Interviewer: What surface does this antibody Fv cover on its target, an XRE family transcriptional regulator from Burkholderiales? Here are the sequences.

Target: MESNVFISNMTELGDLVRASRLAQRLTRDDVATATGLSPKFITHIEAGKPTAQIGKVLHLLSELGITLRAEVSVDIPADVSTKASHRRRSTHGR

Starting design: VH: EVQLVESGGGVVQPGGSLRLSCVASGFTFSKFHMNWVRQAPGKGLEWVAFVTSEDGLEYYAESVRGRFTISRDDSKNTVFLQMDSLRPEDTAIYYCAKEPSRFSSLNNEENGEHWGQGTLVTVSS VL: QSALTQPASVSGSPGQSITISCTGTSSDVGKLDSVSWYRQHPGEAPKAIIFDASRRQSGISNRFSGSKFGNTASLTISGLQAEDEADYYCAALSRNVDELFGGGTKVTVL

The predicted pose of the binder on its target:
């Protein structure tokens, strides 16, 4: 049974990351090996570091089996969402 | 060579206390989670307690929660089990066990799971 | 009873292959990806032989192999030898971090 957890800040996310790792009986070195991230980065995320690179955070979550879903309070019409995606070209690489 | 050596077992009356120690060598102790597992005479294996690397968080089987305390001292490469309010059903050989590394090479002995030879605890009047 | 069910005993003749099953039987059992196997000779401490369902520990003969299908993990011993006579336990993690052991299987070499 999957559970939904509200995350409103990096402290709560860090607590979830740590809980997920320990529920799987993984050390930080184990997670570092699986993700290619440093053990120090993992320690900082678990401690709630507010300024972490989001791409690395999302990679860490994925390897721990954490899926993020967004609860959006603004009504987003399908047309707007579709056009926003088509207007965005590939990034210019940076 | 990875080695785990338990000590502190003995005979104690119901309601008594014992403190078990497990001295580790041959691996980087602070990097691994540690367990106590017990085996009553003629019975199977029962996990007792678990202490995490680095943070020292403690987890217990329901049968011992509130009576046993696991702890570790990374500077002495030692894990402990303080056993209070002992009952006859706690009679067992108590093994210390080192968790394996999950994603590292199997050819390194340090990455494997290792158990000590155990220490006998007998609780009887 | 036990969240992991093993047969009480399995026997085989020297040179044969035998298989010991380990079946998760309740919602308390986590995924069997974390299944480990232990061998215990009489009067000795358990020794880890397989972890993560199929990974052999260093120094363990390739006669021992592990696998899983669905909620059942299996330990296979090929080329059965007299020294394989022992008790064998499986273990897996629960949803609550607890390690759950099977009841054990006595292997007899005929």
């Amino acid at each position: 049974m999957e559970s939904n957890v509200f995350i409103s800040n990096m402290t709560e996310l860090g607590d979830l990351v740590r809980a997920s790792r320990l529920a799987q009986r993984l050390t930080r070195d184990d997670v570092a090996t699986a993700t290619g991230l440093s053990p120090k980065f993992i320690t900082h995320i678990e401690a709630g570091k507010p300024t972490a690179q989001i791409g690395k955070v999302l990679h860490l979550l994925s390897e721990l089996g954490i899926t993020l879903r967004a609860e959006v309070s603004v009504d987003i019409p399908a047309d707007v969402s579709t056009k926003a995606s088509h207007r965005r070209r590939s990034t210019h690489g940076r | 060579e990875v080695q785990l050596v338990e000590s502190g077992g003995g005979v104690v009356q119901p309601g008594g206390s014992l403190r078990l120690s497990c001295v580790a060598s041959g691996f980087t102790f602070s990097k691994f989670h540690m367990n106590w597992v017990r085996q009553a005479p003629g019975k199977g294996l029962e996990w007792v307690a678990f202490v995490t690397s680095e943070d020292g968080l403690e987890y217990y089987a329901e049968s011992v929660r509130g009576r046993f305390t696991i702890s570790r001292d990374d500077s002495k490469n030692t894990v402990f089990l303080q056993m209070d309010s002992l009952r006859p059903e706690d009679t067992a050989i108590y093994y210390c066990a080192k968790e394996p590394s999950r994603f590292s090479s199997l050819n390194n002995e340090e990455n494997g799971e290792h158990w000590g030879q155990g220490t006998l605890v007998t609780v009887s009047s | 009873q036990s969240a992991l069910t093993q047969p009480a005993s399995v026997s085989g003749s020297p040179g044969q292959s035998i298989t010991i099953s380990c079946t998760g039987t309740s919602s308390d059992v986590g995924k069997l990806d974390s299944v480990s196997w232990y061998r215990q000779h009489p009067g000795e401490a358990p020794k880890a032989i397989i972890f993560d369902a199929s990974r052999r520990q260093s120094g363990i003969s390739n006669r021992f192999s592990g696998s899983k299908f669905g909620n059942t993990a299996s330990l296979t011993i090929s080329g059965l030898q007299a020294e394989d006579e022992a008790d064998y336990y499986c273990a897996a993690l629960s949803r609550n971090v607890d390690e759950l052991f099977g009841g054990g299987t006595k292997v007899t070499v005929l």

Designer: It covers parts of two helices and the loop between them. Arg18, Arg21 and Arg28 form a basic patch, the loop carries Arg25, Leu26 and Thr27, and Asp29 and Asp30 add negative charge. Antibody residues take H: or L: for the heavy or light chain, numbered sequentially along each; target residues have no prefix. Every structure and binding effect here is computed, not measured. Each mutant is compared with the template, the best design so far.

Interviewer: How do H:R102Y and L:L93A affect the predicted favourability of binding?

Designer: It goes down. In the template, H:Arg102 lies against Leu26 and Asp30, its backbone hydrogen-bonding to Asp30, while L:Leu93 rests on Arg25. The mutant has no reliable pose. Losing a positive charge near Asp30 or shrinking the cover over Arg25 could each be responsible.

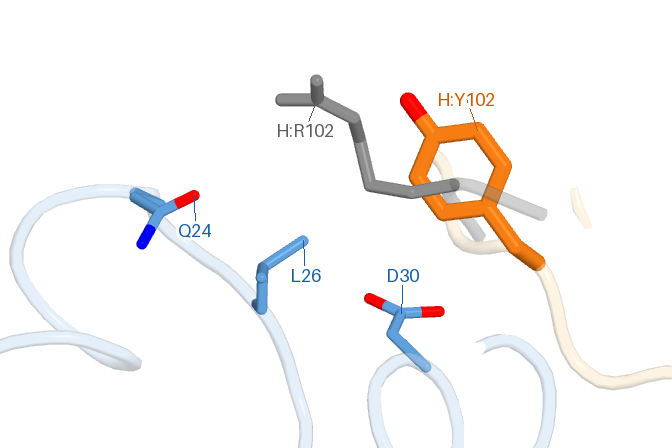
H:R102Y overlaid on the template's pose near Gln24, Leu26 and Asp30, with the old side chain gray, the new one orange and target residues blue. The close-ups each come from a single predicted structure, whose polar contacts are dashed; only those that persist from model to model count as bonds in the text.

Interviewer: Do H:N35A, H:F50P and H:L57K represent a predicted improvement?

Designer: No, a regression. H:Asn35 hydrogen-bonds to Arg25, H:Phe50 lies against it, and H:Leu57 grazes Arg18 and Leu22. The mutant cannot be placed with confidence, but alanine cannot make that side-chain bond, proline may distort the strand, and lysine brings positive charge toward Arg18.

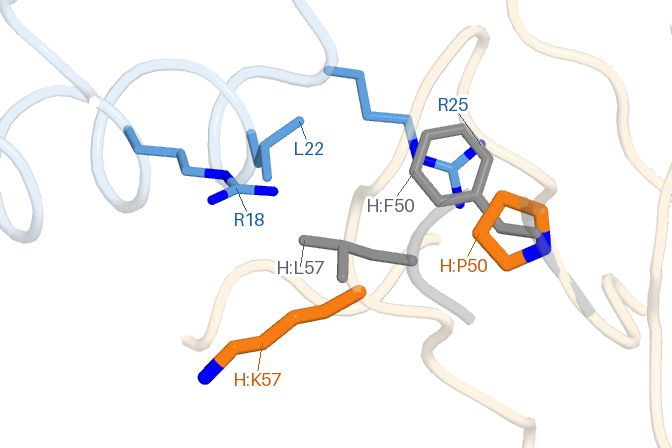
H:F50P and H:L57K overlaid on the template's pose beside Arg18, Leu22 and Arg25.

Interviewer: Can H:D55Q out-bind the template?

Designer: No, it is predicted to fall short. H:Asp55 forms salt bridges with Arg18, Arg21 and Arg28, despite sitting near the like-charged Glu46. No dependable pose emerges with glutamine, which suggests that the basic patch needs the negative charge.

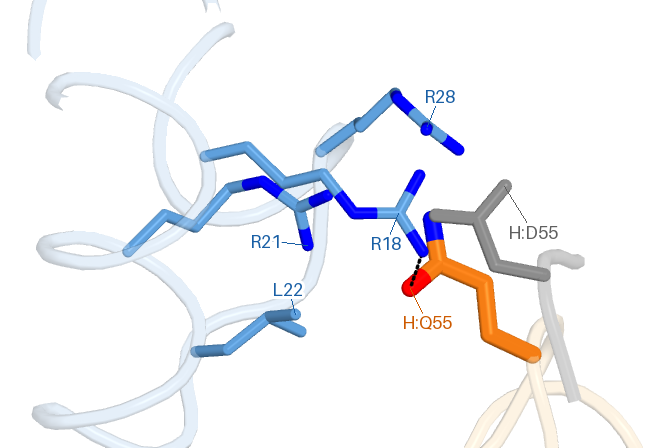
H:D55Q with Arg18, Arg21, Leu22 and Arg28.

Interviewer: Is a mutant with H:F50I and H:S53L worth synthesizing for tighter binding?

Designer: No, it is predicted to bind worse. Isoleucine replaces the flat ring against Arg25, and leucine adds bulk where H:Ser53 only brushes Thr27. With the pose uncertain, I cannot separate those effects.

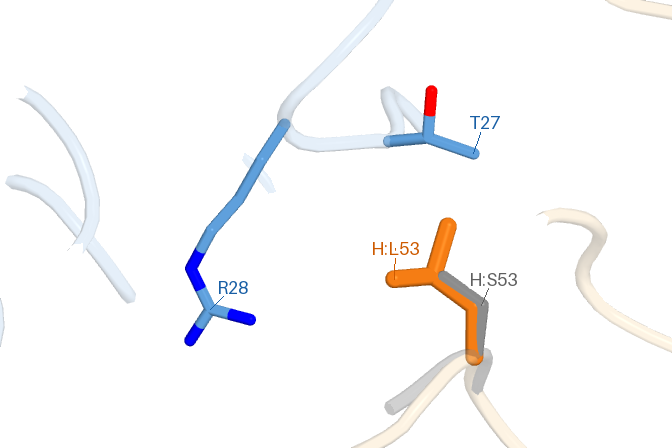
H:S53L overlaid on the template's pose near Thr27 and Arg28.

Interviewer: Is H:F103R expected to increase affinity?

Designer: Yes, an increase is expected. H:Phe103 sits against Leu26, Asp30, Thr33 and Ala34. Arginine gives up Thr33, keeps the rest and reaches Glu63 for a salt bridge, which plausibly explains the gain. Next door, H:Arg102 shifts its packing from Asp30 to Arg25. This mutant becomes the template.

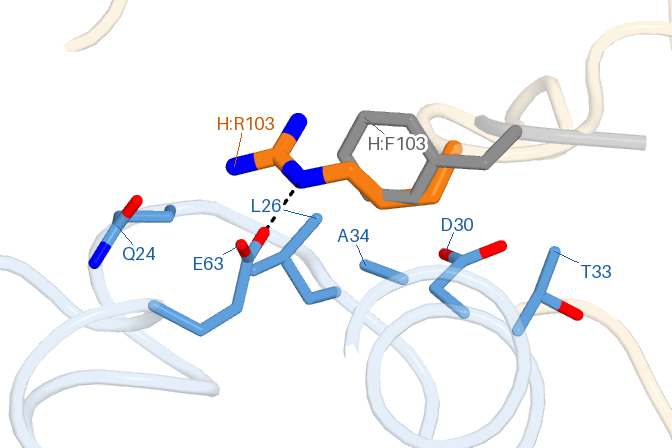
H:F103R with Gln24, Leu26, Asp30, Thr33, Ala34 and Glu63.

Interviewer: What do H:R103F and L:E99I do to the computed favourability of binding?

Designer: It goes up. The restored phenylalanine loses the Glu63 bridge but regains Thr33, and H:Arg102 returns to Asp30. L:Glu99 hardly reaches Arg25, whereas isoleucine nestles against it. This mutant differs from the starting design only by L:E99I, so that change earns the credit over the start, probably through nonpolar contact with the arginine. It is the new template.

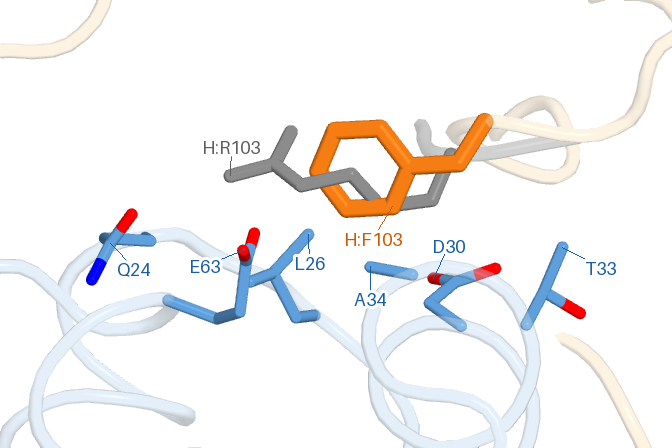
H:R103F with Gln24, Leu26, Asp30, Thr33, Ala34 and Glu63.

Interviewer: Are L:L93Y and L:V97A an improvement in the predictions?

Designer: No, they are a step back. L:Leu93 now touches Gln24 and Arg25, and tyrosine retains only Arg25. Alanine keeps L:Val97's contact with Ala23 and its backbone hydrogen bond to Arg25. Elsewhere, H:Lys31 gains a salt bridge with Asp29 and H:Asp55 with Arg21, though H:Asp55 also nears Glu46. A poorer fit around the loop is possible, but the contacts don't settle it.

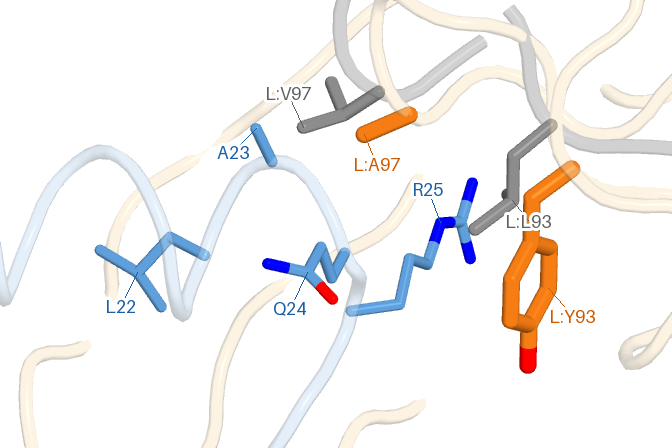
L:V97A and L:L93Y with Leu22, Ala23, Gln24 and Arg25.

Interviewer: Can H:E99Y, H:R102H and H:F103Q together beat the template?

Designer: No, they are predicted to fall far short, with no trustworthy pose. Tyrosine cannot form H:Glu99's salt bridge with Arg25, and the other changes replace the side chains covering Leu26 and Asp30. Disturbing both regions is probably too much.

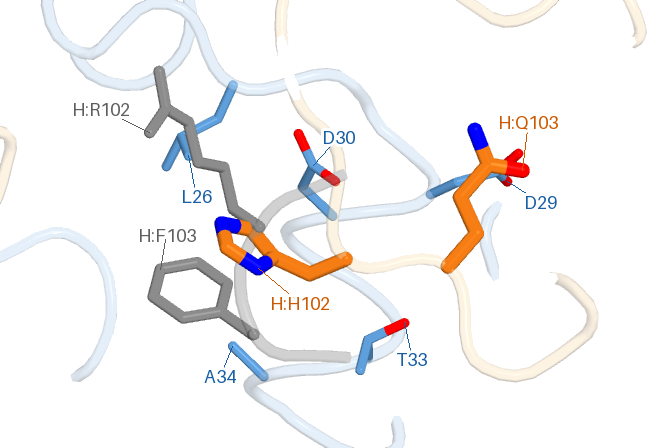
H:F103Q and H:R102H overlaid on the template's pose by Leu26, Asp29, Asp30, Thr33 and Ala34.

Interviewer: Would you synthesize the mutant with H:S53E, L:L93Y and L:V97D for tighter binding?

Designer: No, its predicted binding is far worse, and its placement is unresolved. It adds an acid beside Thr27, repeats the tyrosine at Gln24 and Arg25, and puts another acid where valine meets Ala23. Burying charge against that nonpolar residue could be costly, though no change is isolated.

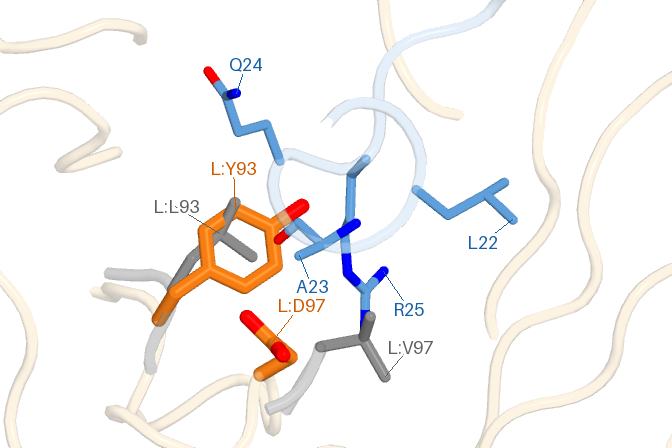
L:V97D and L:L93Y overlaid on the template's pose beside Leu22, Ala23, Gln24 and Arg25.

Interviewer: Should we expect higher affinity from H:F50Q?

Designer: No, a decrease is expected. Glutamine trades the ring's packing on Arg25 for a hydrogen bond to it, but Arg25 loses its links to H:Asn35, H:Glu99 and L:Ile99. New contacts, including H:Tyr59 against Arg25 and H:Leu57 against Leu22, evidently don't compensate. I infer that the ring holds Arg25 where its other partners can reach it.

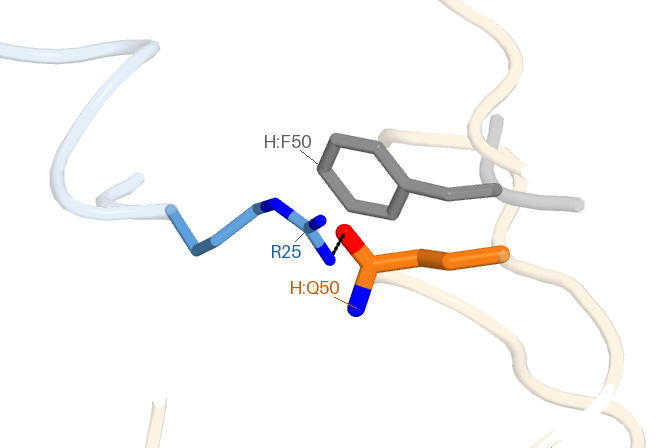
H:F50Q with Arg25.

Interviewer: How does modelled binding respond to H:F50R, H:E99D and L:V97I?

Designer: It becomes much less favourable. All these positions meet Arg25 in the template, and the mutant yields no credible pose. Arginine would set like charges together, aspartate may be too short for the salt bridge, and isoleucine adds bulk near Ala23.

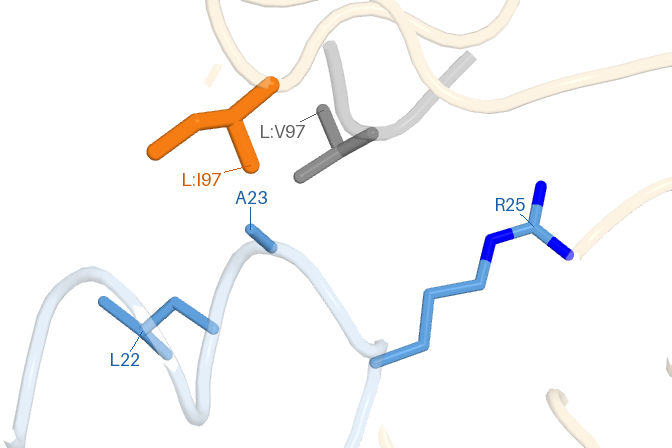
L:V97I with Leu22, Ala23 and Arg25.

Interviewer: Do H:T52G, H:R102K and H:F103L improve predicted binding?

Designer: No, this is a large regression, again without a reliable pose. H:Thr52 only skims Leu22, but glycine may loosen its loop. Lysine keeps the charge and leucine the nonpolar character, yet both lack the flat groups of the residues they replace over Leu26 and Asp30. Shape may matter, though the causes are entangled.

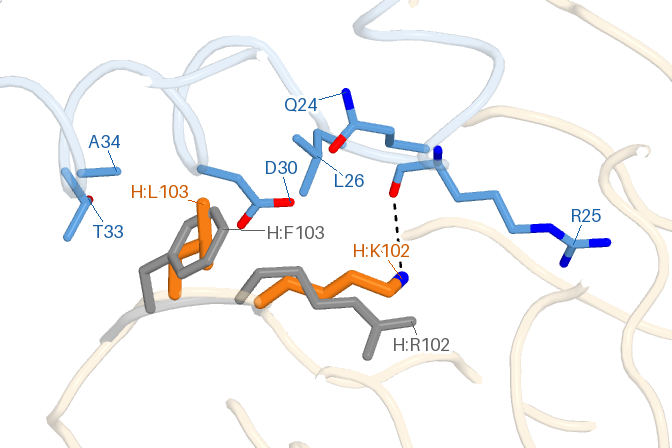
H:F103L and H:R102K with Gln24, Arg25, Leu26, Asp30, Thr33 and Ala34.

Interviewer: Can a mutant with H:H33Q and L:S94G out-bind the template?

Designer: Yes, the predictions say it can. H:His33 rests against Arg25 and Thr27; glutamine keeps Thr27 and hydrogen-bonds to Arg25's backbone. Neither serine nor glycine at L:94 makes lasting target contact, but neighbouring L:Val97 shifts its packing from Ala23 to Arg25, and H:Leu57 settles against Leu22. The new bond is a plausible reason, though glycine could help indirectly. Both changes enter the template.

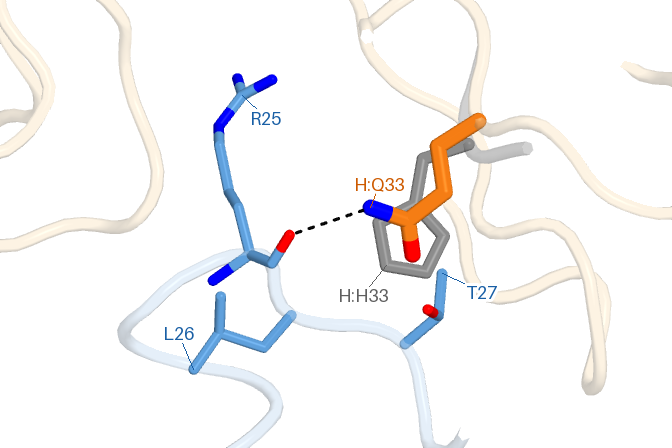
H:H33Q with Arg25, Leu26 and Thr27.

Interviewer: If I want tighter binding, are H:F50L and H:F103V worth making?

Designer: No, binding is predicted to be much worse. The rings against Arg25 and the Leu26 to Ala34 surface give way to smaller aliphatic groups, and no convincing pose remains. Being hydrophobic is apparently not enough in at least one of those places.

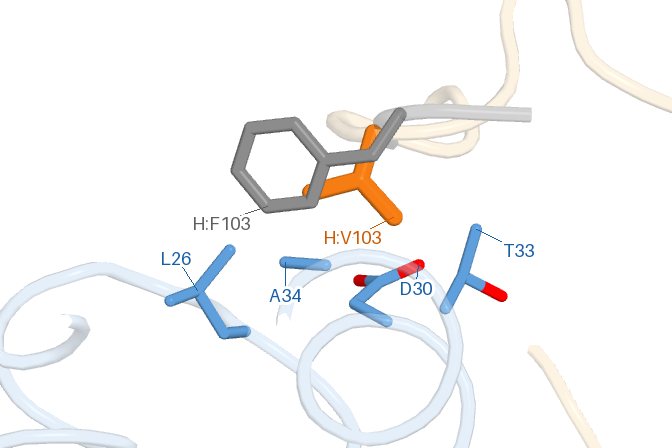
H:F103V with Leu26, Asp30, Thr33 and Ala34.

Interviewer: Are H:E54D, H:Y59W and H:S101H expected to raise affinity?

Designer: Yes, a rise is expected. Aspartate keeps H:Glu54's packing and salt bridge with Arg28, adding a hydrogen bond to that residue's backbone and a bridge to Arg21. Tryptophan lies against Leu22, which tyrosine only grazes. H:Ser101 scarcely meets Asp30, while histidine presses against it and hydrogen-bonds to Thr33 and the Asp29 backbone. Any of these could contribute, and all join the template.

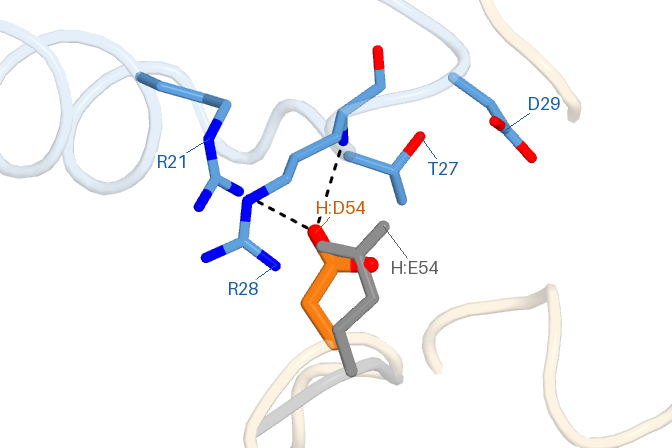
H:E54D with Arg21, Thr27, Arg28 and Asp29.

Interviewer: How does H:F103N affect the predicted favourability of binding?

Designer: It goes down. Phenylalanine here covers Leu26, Asp30 and Ala34. Asparagine keeps Ala34 and hydrogen-bonds to Asp30's backbone, but leaves Leu26. H:His101 also swaps its Asp29 bond for one to Asp30, and H:Asp55 gains a bridge to Arg21. These polar gains seem not to repay the lost packing.

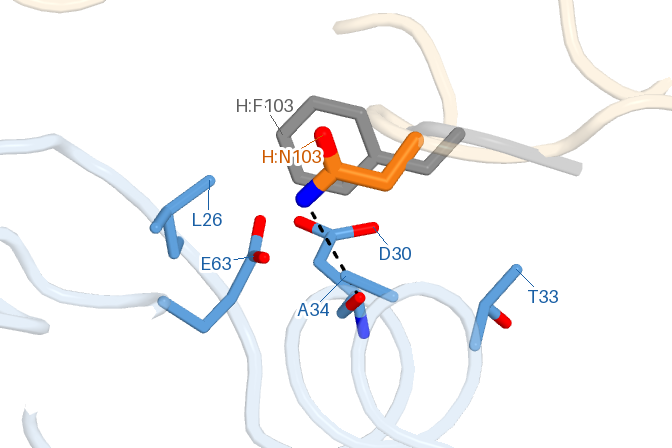
H:F103N with Leu26, Asp30, Thr33, Ala34 and Glu63.

Interviewer: Which design comes out best overall?

Designer: The one carrying H:H33Q, H:E54D, H:Y59W, H:S101H, L:S94G and L:E99I. It is predicted to bind far better than the start, with moderate confidence in the modelled interface.

Final design: VH: EVQLVESGGGVVQPGGSLRLSCVASGFTFSKFQMNWVRQAPGKGLEWVAFVTSDDGLEWYAESVRGRFTISRDDSKNTVFLQMDSLRPEDTAIYYCAKEPHRFSSLNNEENGEHWGQGTLVTVSS VL: QSALTQPASVSGSPGQSITISCTGTSSDVGKLDSVSWYRQHPGEAPKAIIFDASRRQSGISNRFSGSKFGNTASLTISGLQAEDEADYYCAALGRNVDILFGGGTKVTVL

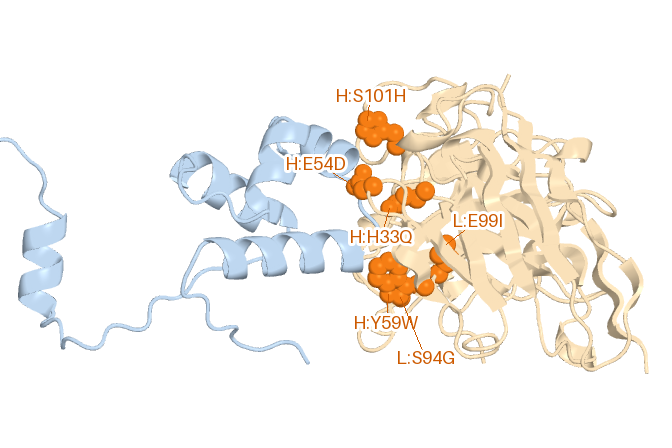
The whole final complex, with the target pale blue, the binder pale orange and side chains that differ from the start as orange spheres.

Interviewer: So what does this target want from a binder?

Designer: The predictions favour enclosing Arg25, with an aromatic ring at H:50, an acid at H:99, amides at H:33 and H:35, and aliphatic side chains at L:93, L:97 and L:99. They favour aspartates at H:54 and H:55 facing Arg18, Arg21 and Arg28. Over Leu26 and Asp30, they favour keeping H:Arg102 and a large side chain at H:103, where phenylalanine and arginine both reach Leu26. Tryptophan at H:59 against Leu22 and histidine at H:101 by Asp30 and Thr33 extend the interface, although their support, like that for H:Gln33 and H:Asp54, comes from combined changes.

They argue against neutralizing H:Asp55, replacing H:Phe50, putting a small side chain at H:103, or trading close packing for a hydrogen bond that disrupts its neighbours.